Side-chain substitutions in a minibinder designed against alpha-ribazole kinase

The target was alpha-ribazole kinase from Bacillaceae, or possibly one domain of it, with the sequence: MRDVSFVPLGEGRELVISSDNAAFIGEKEADEVNAPYEVVAEALFRVAYMENRAVGADPVSVILYDFSGGEGWRRISGAIEELGKKTGYHLPVTGSTESNFPLPQSAFAIAILGQVNSESKKVRKTPKTAKFAVIGEPLVGEEVRTKRESIAPLHLFDQLLQLDGVYEVLPVGSKGIAGETRGLLEDNNLLSDVSFHCDLDIEKSGGPATCFVVTYEEKEEARIRACCKGLFHPLYVS

The starting design was an 81-residue minibinder with the sequence: GEEEIYEVFALARKLLQELFEKVLANGGSLSDEQLAAFFADMKRRVKELAKKFGASDDEENEWIDFIHSLLQDQYDEMVNQ

Folding the sequences together gives this model.
Amino acid sequence: MRDVSFVPLGEGRELVISSDNAAFIGEKEADEVNAPYEVVAEALFRVAYMENRAVGADPVSVILYDFSGGEGWRRISGAIEELGKKTGYHLPVTGSTESNFPLPQSAFAIAILGQVNSESKKVRKTPKTAKFAVIGEPLVGEEVRTKRESIAPLHLFDQLLQLDGVYEVLPVGSKGIAGETRGLLEDNNLLSDVSFHCDLDIEKSGGPATCFVVTYEEKEEARIRACCKGLFHPLYVS
Amino acid sequence: GEEEIYEVFALARKLLQELFEKVLANGGSLSDEQLAAFFADMKRRVKELAKKFGASDDEENEWIDFIHSLLQDQYDEMVNQ
């Protein structure tokens, strides 16, 4: 099951709601992980954006909740706006900040609202004959900042989505490559009691979706490899 | 206005999709002449949009600069990927 909600809007259209949160990470002394607020914003936007796009939706709005005590709002909302512009979607940001209390640790939540035609949803489209690959690497913690060249770019994610021979894309979160892929197989009513082989750590968390699984038609592999170059990692299912 | 902003972004997304398709069809990059032609077409389409909304020269130039930067950044990432 995908990590989004579908809400009927009538006339064959659906609202798609994706979300993410981060707690105890930011610029406060008591945060468990110290990171610039812009880095937190990037991670939040990335996850919510990819989840929305992955099901074929077009994002239309962002909701942002800021619990940094007000000091982070301008920076985080500004980072989200700049990230939105780079996608080519107009994503007005609305939300709220908690400023009435001193907050010793940071917390943030994002939601992205998108629209999709019910018949255009990119879920349950993977046939038995599909090939699988991982684009990017699963990265967590400091790796997200120190190994940026191994993160799957959002533009590449969007590019693959528009290829006819690509069936589905699936962001990799805390379940890892193996867990996410098994869920995709189950959703497609495919044999899921299988082994996975990849030159990546298939059990490792994908953090803020630093990599994604793509399912595709065999004849398209050369084009996909050409797009992804060194980010392409075959995923063998047996 | 608000309607203008949505139309500018809609044009940007359409051009991003066209750029990706052209690059992929051309084996991963475009010649200098192909890229120049693509941006000339982008400018023509922005001018048409500006006429539609009665946009000022400054607004039109802002739209051209925005879309050009977006497309150039995406192209550079595709080639360097």

The site spanned three parts of the target: a helix end and loop at K85–H90, a helix bearing H155, Q159, Q162 and L163, and the region around C227 and K229. Binder helix 1 met the first through I5, Y6, F9 and R13, and reached the others through Q17, F20 and L24. Helix 3 contributed F66, L70, Q74, E77 and M78. All structures and binding effects described here were predicted, not measured. Each variant was compared with its parent, the best design up to that point.

The first variant combined I5→V with E77→V, and predicted binding was reduced. V5 still rested against target H90, but V77 gave up the glutamate's hydrogen bond to target H155 and lay against P153 instead. Losing that polar contact was a plausible cause, although the smaller side chain at position 5 may also have mattered.

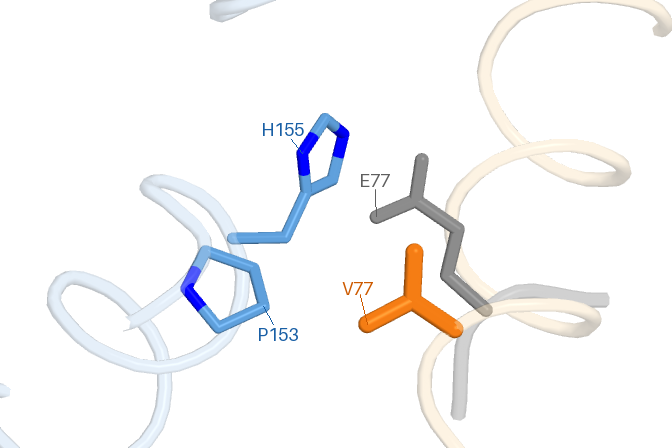
E77→V beside target P153 and H155, with the old side chain in gray, the new one in orange and target residues in blue. These views use one predicted model apiece and draw its polar contacts as dashes; some don't hold up in repeat predictions, and the text doesn't count them.

I5→Y with E77→L was predicted to be deleterious. The tyrosine only grazed target H90, while the leucine stayed against target H155 but could not hydrogen-bond to it. Binder F66 also parted from target K85. Both positions thus made poorer contacts, and the starting design remained the parent.

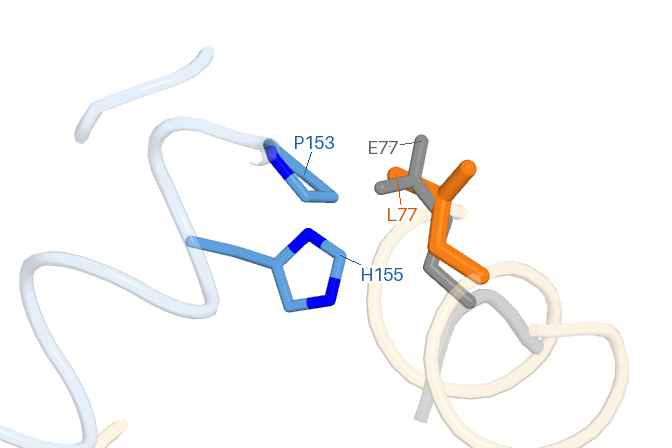
E77→L with target P153 and H155.

With F9→Y and Q74→F, predicted binding was improved. Y9 kept the phenylalanine's contacts with target K85, G88, Y89 and H90, whereas F74 covered target Q159 as well as H155. Binder L16 came against H155, and E77 let go of it. A broad aromatic face may have suited this helix surface better than glutamine, but the two effects could not be separated. Both substitutions were carried forward.

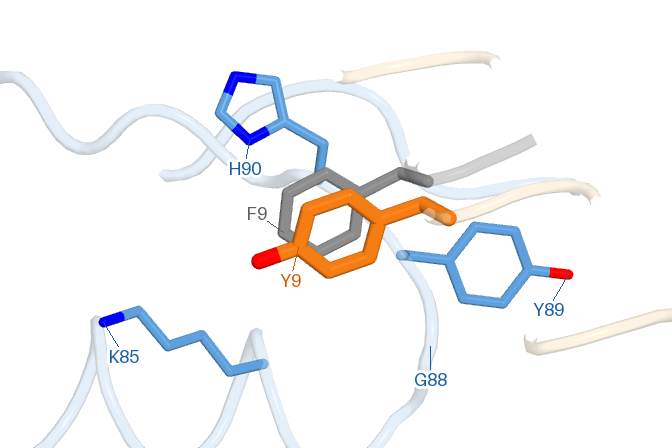
F9→Y with target K85, G88, Y89 and H90.

The pair R13→K and L16→F was predicted to be strongly deleterious. No reliable binding arrangement emerged. In the parent, R13 had hydrogen-bonded to the backbone of target G88 and lain along G88 and Y89, while L16 touched target H155. Lysine lacks arginine's reach and flat guanidinium group, and phenylalanine is bulkier than leucine, so either could have disturbed the fit.

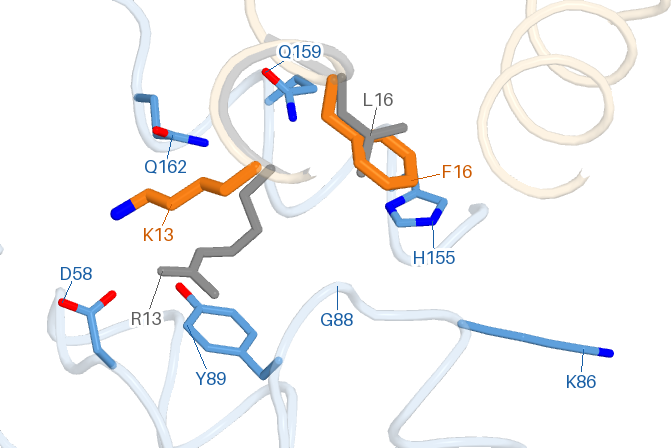
R13→K and L16→F laid onto the parent's pose, near target G88, Y89, H155 and Q159.

When F20→L was combined with L70→E, predicted binding was greatly reduced. This binder also could not be placed with confidence. F20 had rested on target Q159, L163 and C227, and L70 on target K86. A smaller side chain at 20 and a charge at 70 may each have spoiled nonpolar packing, despite the possible attraction between glutamate and lysine.

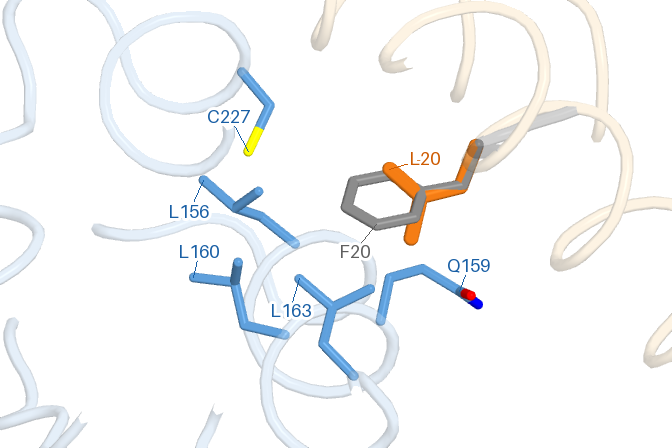
F20→L laid onto the parent's pose, with target L156, Q159, L160, L163 and C227.

A variant carrying F20→Y and F74→Y had sharply reduced predicted binding. Y20 left target L163 and C227 to lie against H155 and Q159. Y74 gained a hydrogen bond to the backbone of target K86 but lost Q159. Binder E77 recovered its bond to H155, while Y9, L16 and L24 each lost a packing contact. The new hydrogen bonds apparently did not repay the disturbed packing.

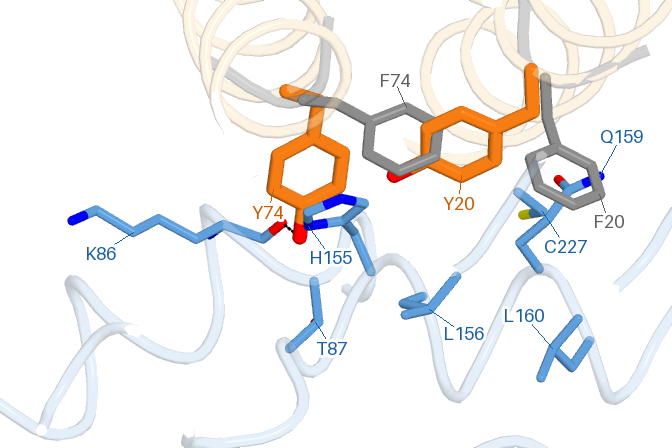
F20→Y and F74→Y with target K86, H155, Q159 and C227.

Pairing F20→Y with L24→F was predicted to be highly deleterious. Both rings touched target C227, but neither kept the parent's contact with L163. Binder L16 lost target H155 and Q81 lost target L231, although E77 again bonded to H155. Since this variant and the previous one shared Y20, a hydroxyl seemed ill suited to this largely nonpolar patch, though it was never tested alone.

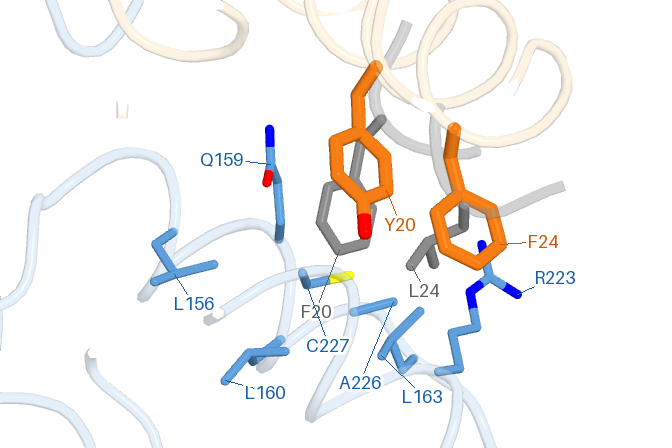
F20→Y and L24→F with target Q159, L163, R223 and C227.

The combination of Q17→H and E21→L was predicted to be beneficial. Q17 had only brushed target Q159 and Q162, whereas H17 hydrogen-bonded to the former and lay against the latter. Position 21 stayed peripheral, keeping a faint contact with target L163 and losing one with R223. The contacts pointed to the histidine, whose ring can both pack and hydrogen-bond, without excluding a role for the leucine. This variant became the parent.

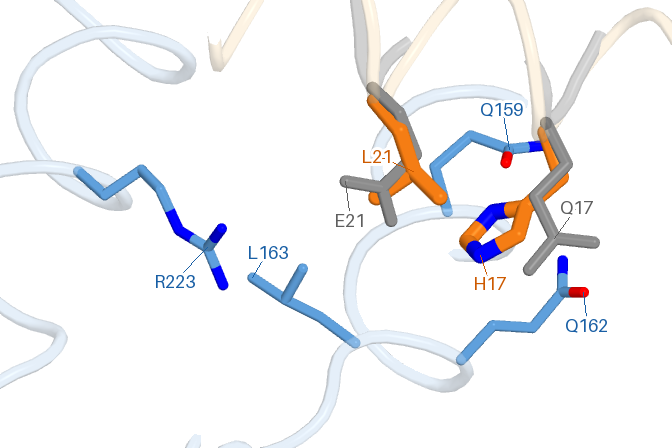
Q17→H and E21→L with target Q159, Q162, L163 and R223.

Y9→W together with L24→V left predicted binding essentially unchanged. Tryptophan covered the same target residues as tyrosine, suggesting room for a larger ring, while valine kept target R223 but fell short of L163 and C227. Hydrogen bonds formed from binder E77 to target H155 and from Q81 to the C227 backbone, as L16 lost H155 and M78 lost its backbone bond to target K229. Gains and losses may have cancelled, and the parent was retained.

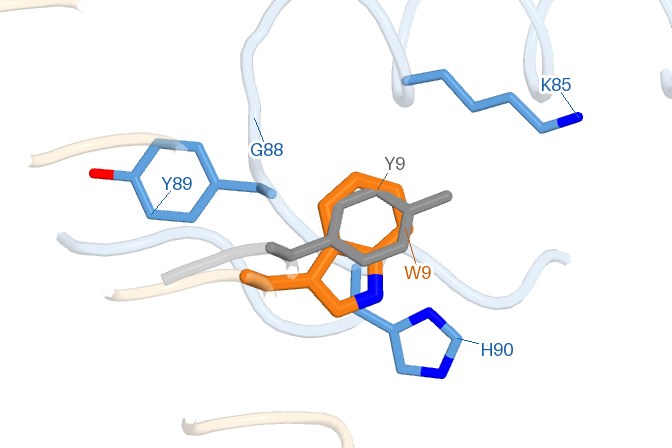
Y9→W with target K85, G88, Y89 and H90.

For F20→H with M78→L, predicted binding was reduced. H20 still met target Q159 and C227, and L78 preserved the backbone hydrogen bond to target K229, so the substituted residues' own contacts did not explain the result. Elsewhere, binder L24 lost target R223, and Q81 traded packing against L231 for a bond to the C227 backbone. A penalty for polarity at position 20 would have been consistent with the tyrosine variants.

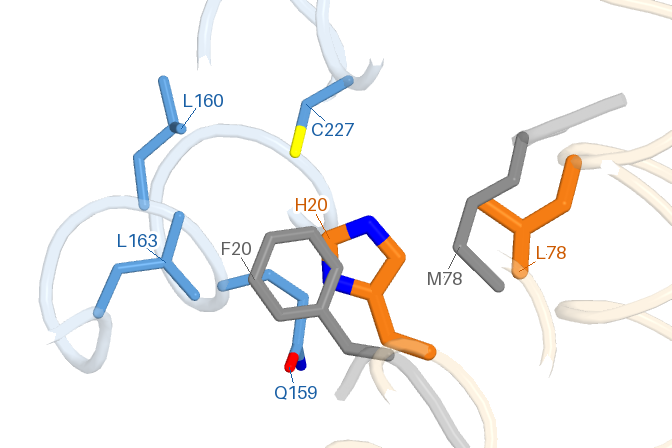
F20→H and M78→L with target Q159, L160, L163 and C227.

Introducing L16→M and M78→V improved predicted binding. Neither new side chain made firm contact: M16 left target H155 and skimmed K86, T87, G88 and Q159, while V78 lacked the backbone bond to target K229. Binder F66 also lost target K85. However, binder E77 and Q81 both gained hydrogen bonds to H155, and Q81 another to the C227 backbone. The benefit may therefore have been indirect, through a better seated C-terminus. Both substitutions were kept.

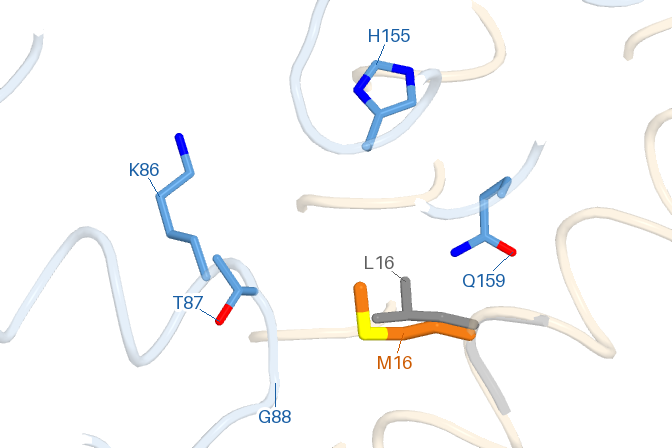
L16→M with target K86, T87, G88, H155 and Q159.

E77→D with Q81→N was predicted to be roughly neutral. Each side chain was shortened by one methylene. D77 touched target H155 without a hydrogen bond, and N81 kept the bond to the C227 backbone while losing H155, K229 and L231. The contacts did not explain why these losses cost so little, which cautioned against crediting any single C-terminal bond. The parent stayed as it was.

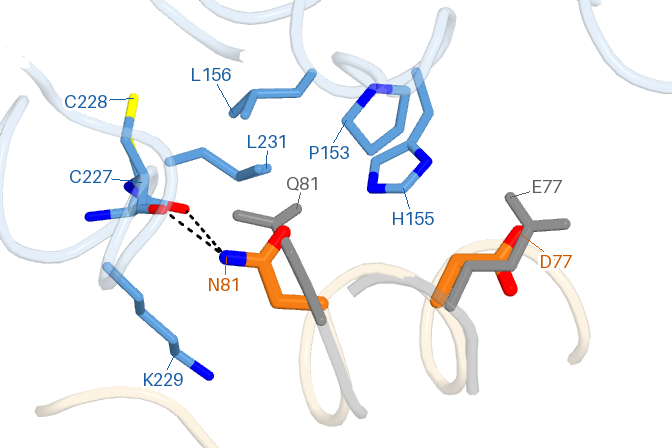
E77→D and Q81→N with target H155, C227, K229 and L231.

After R13→S and E77→D, predicted binding was severely reduced. No dependable model of the complex was obtained. Serine is probably too short to reproduce the arginine's bond to target G88 or its packing against Y89. Because D77 had been tolerated in the preceding variant, loss of R13 was the likelier cause, in keeping with the earlier lysine variant.

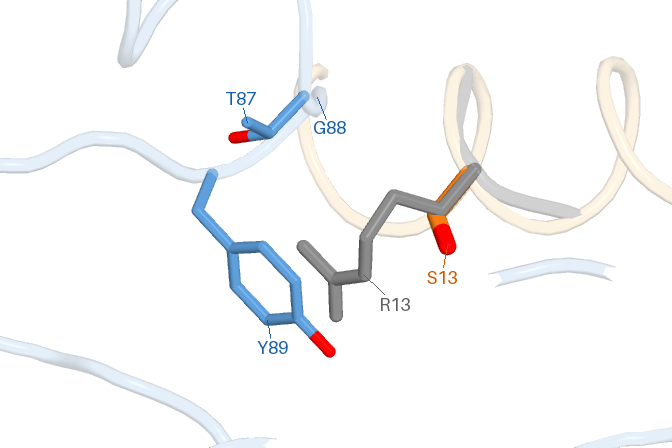
R13→S laid onto the parent's pose, with target T87, G88 and Y89.

The substitutions E2→K and Y9→F were together predicted to be deleterious. K2 lost the glutamate's glancing contact with target H90, while F9 kept G88, Y89 and H90 and added K85. Far from both, binder Q81 lost its hydrogen bonds to target H155 and K229. The result fitted a preference for tyrosine over phenylalanine at position 9, but the charge reversal could equally have been responsible.

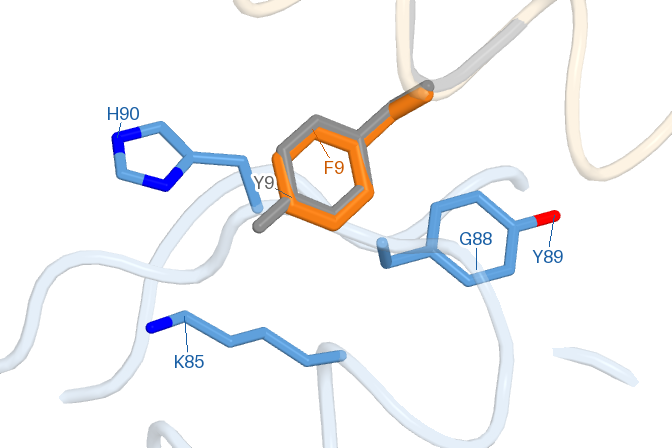
Y9→F with target K85, G88, Y89 and H90.

With V78→A and V79→P, predicted binding was reduced. A78 made no lasting contact, and P79 lay against target C228 and L231 in place of the valine's backbone bond to K229. Binder E77 and Q81 lost their bonds to target H155, and Q81 its bond to C227. Proline, which lacks a backbone NH, may have distorted the end of helix 3.

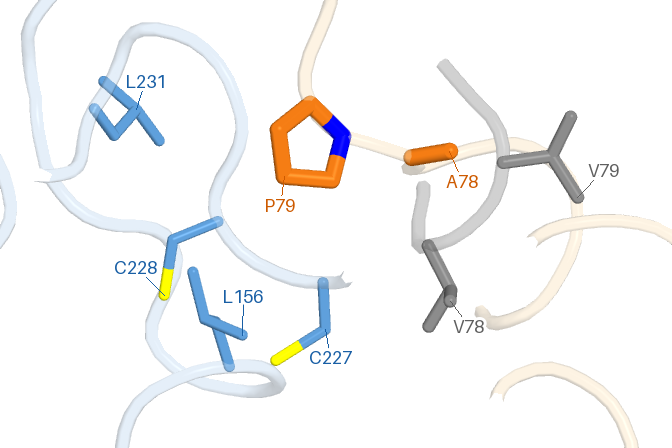
V78→A and V79→P with the parent laid onto the new pose, beside target L156, C227, C228 and L231.

The best design overall carried F9→Y, L16→M, Q17→H, E21→L, Q74→F and M78→V. Its predicted binding was greatly improved over the start, and its interface was modelled with confidence. Its sequence was: GEEEIYEVYALARKLMHELFLKVLANGGSLSDEQLAAFFADMKRRVKELAKKFGASDDEENEWIDFIHSLLQDFYDEVVNQ

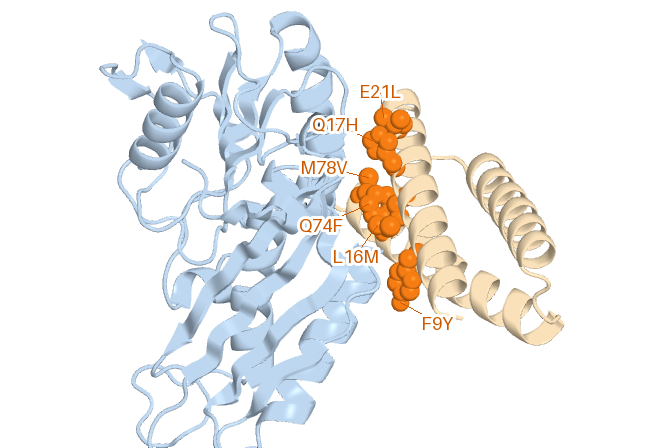
The final complex, with the target in pale blue, the binder in pale orange and side chains that differ from the start as orange spheres.

Taken together, the predictions favored a binder that met the target's G88–H90 loop with I5, Y6, an aromatic ring at position 9 and arginine at 13. Further along helix 1, they favored histidine at 17 for bonding to target Q159, phenylalanine at 20 against Q159 and C227, and an aliphatic residue at 24. On helix 3, they favored leucine at 70 against target K86 and phenylalanine at 74 across H155 and Q159, followed by a C-terminal segment able to hydrogen-bond around H155, C227 and K229. Because substitutions came in pairs, these preferences remained inferences. The predictions argued most strongly against replacing binder R13 or F20, and more moderately against a nonpolar residue in place of the acid at 77 or a proline at 79.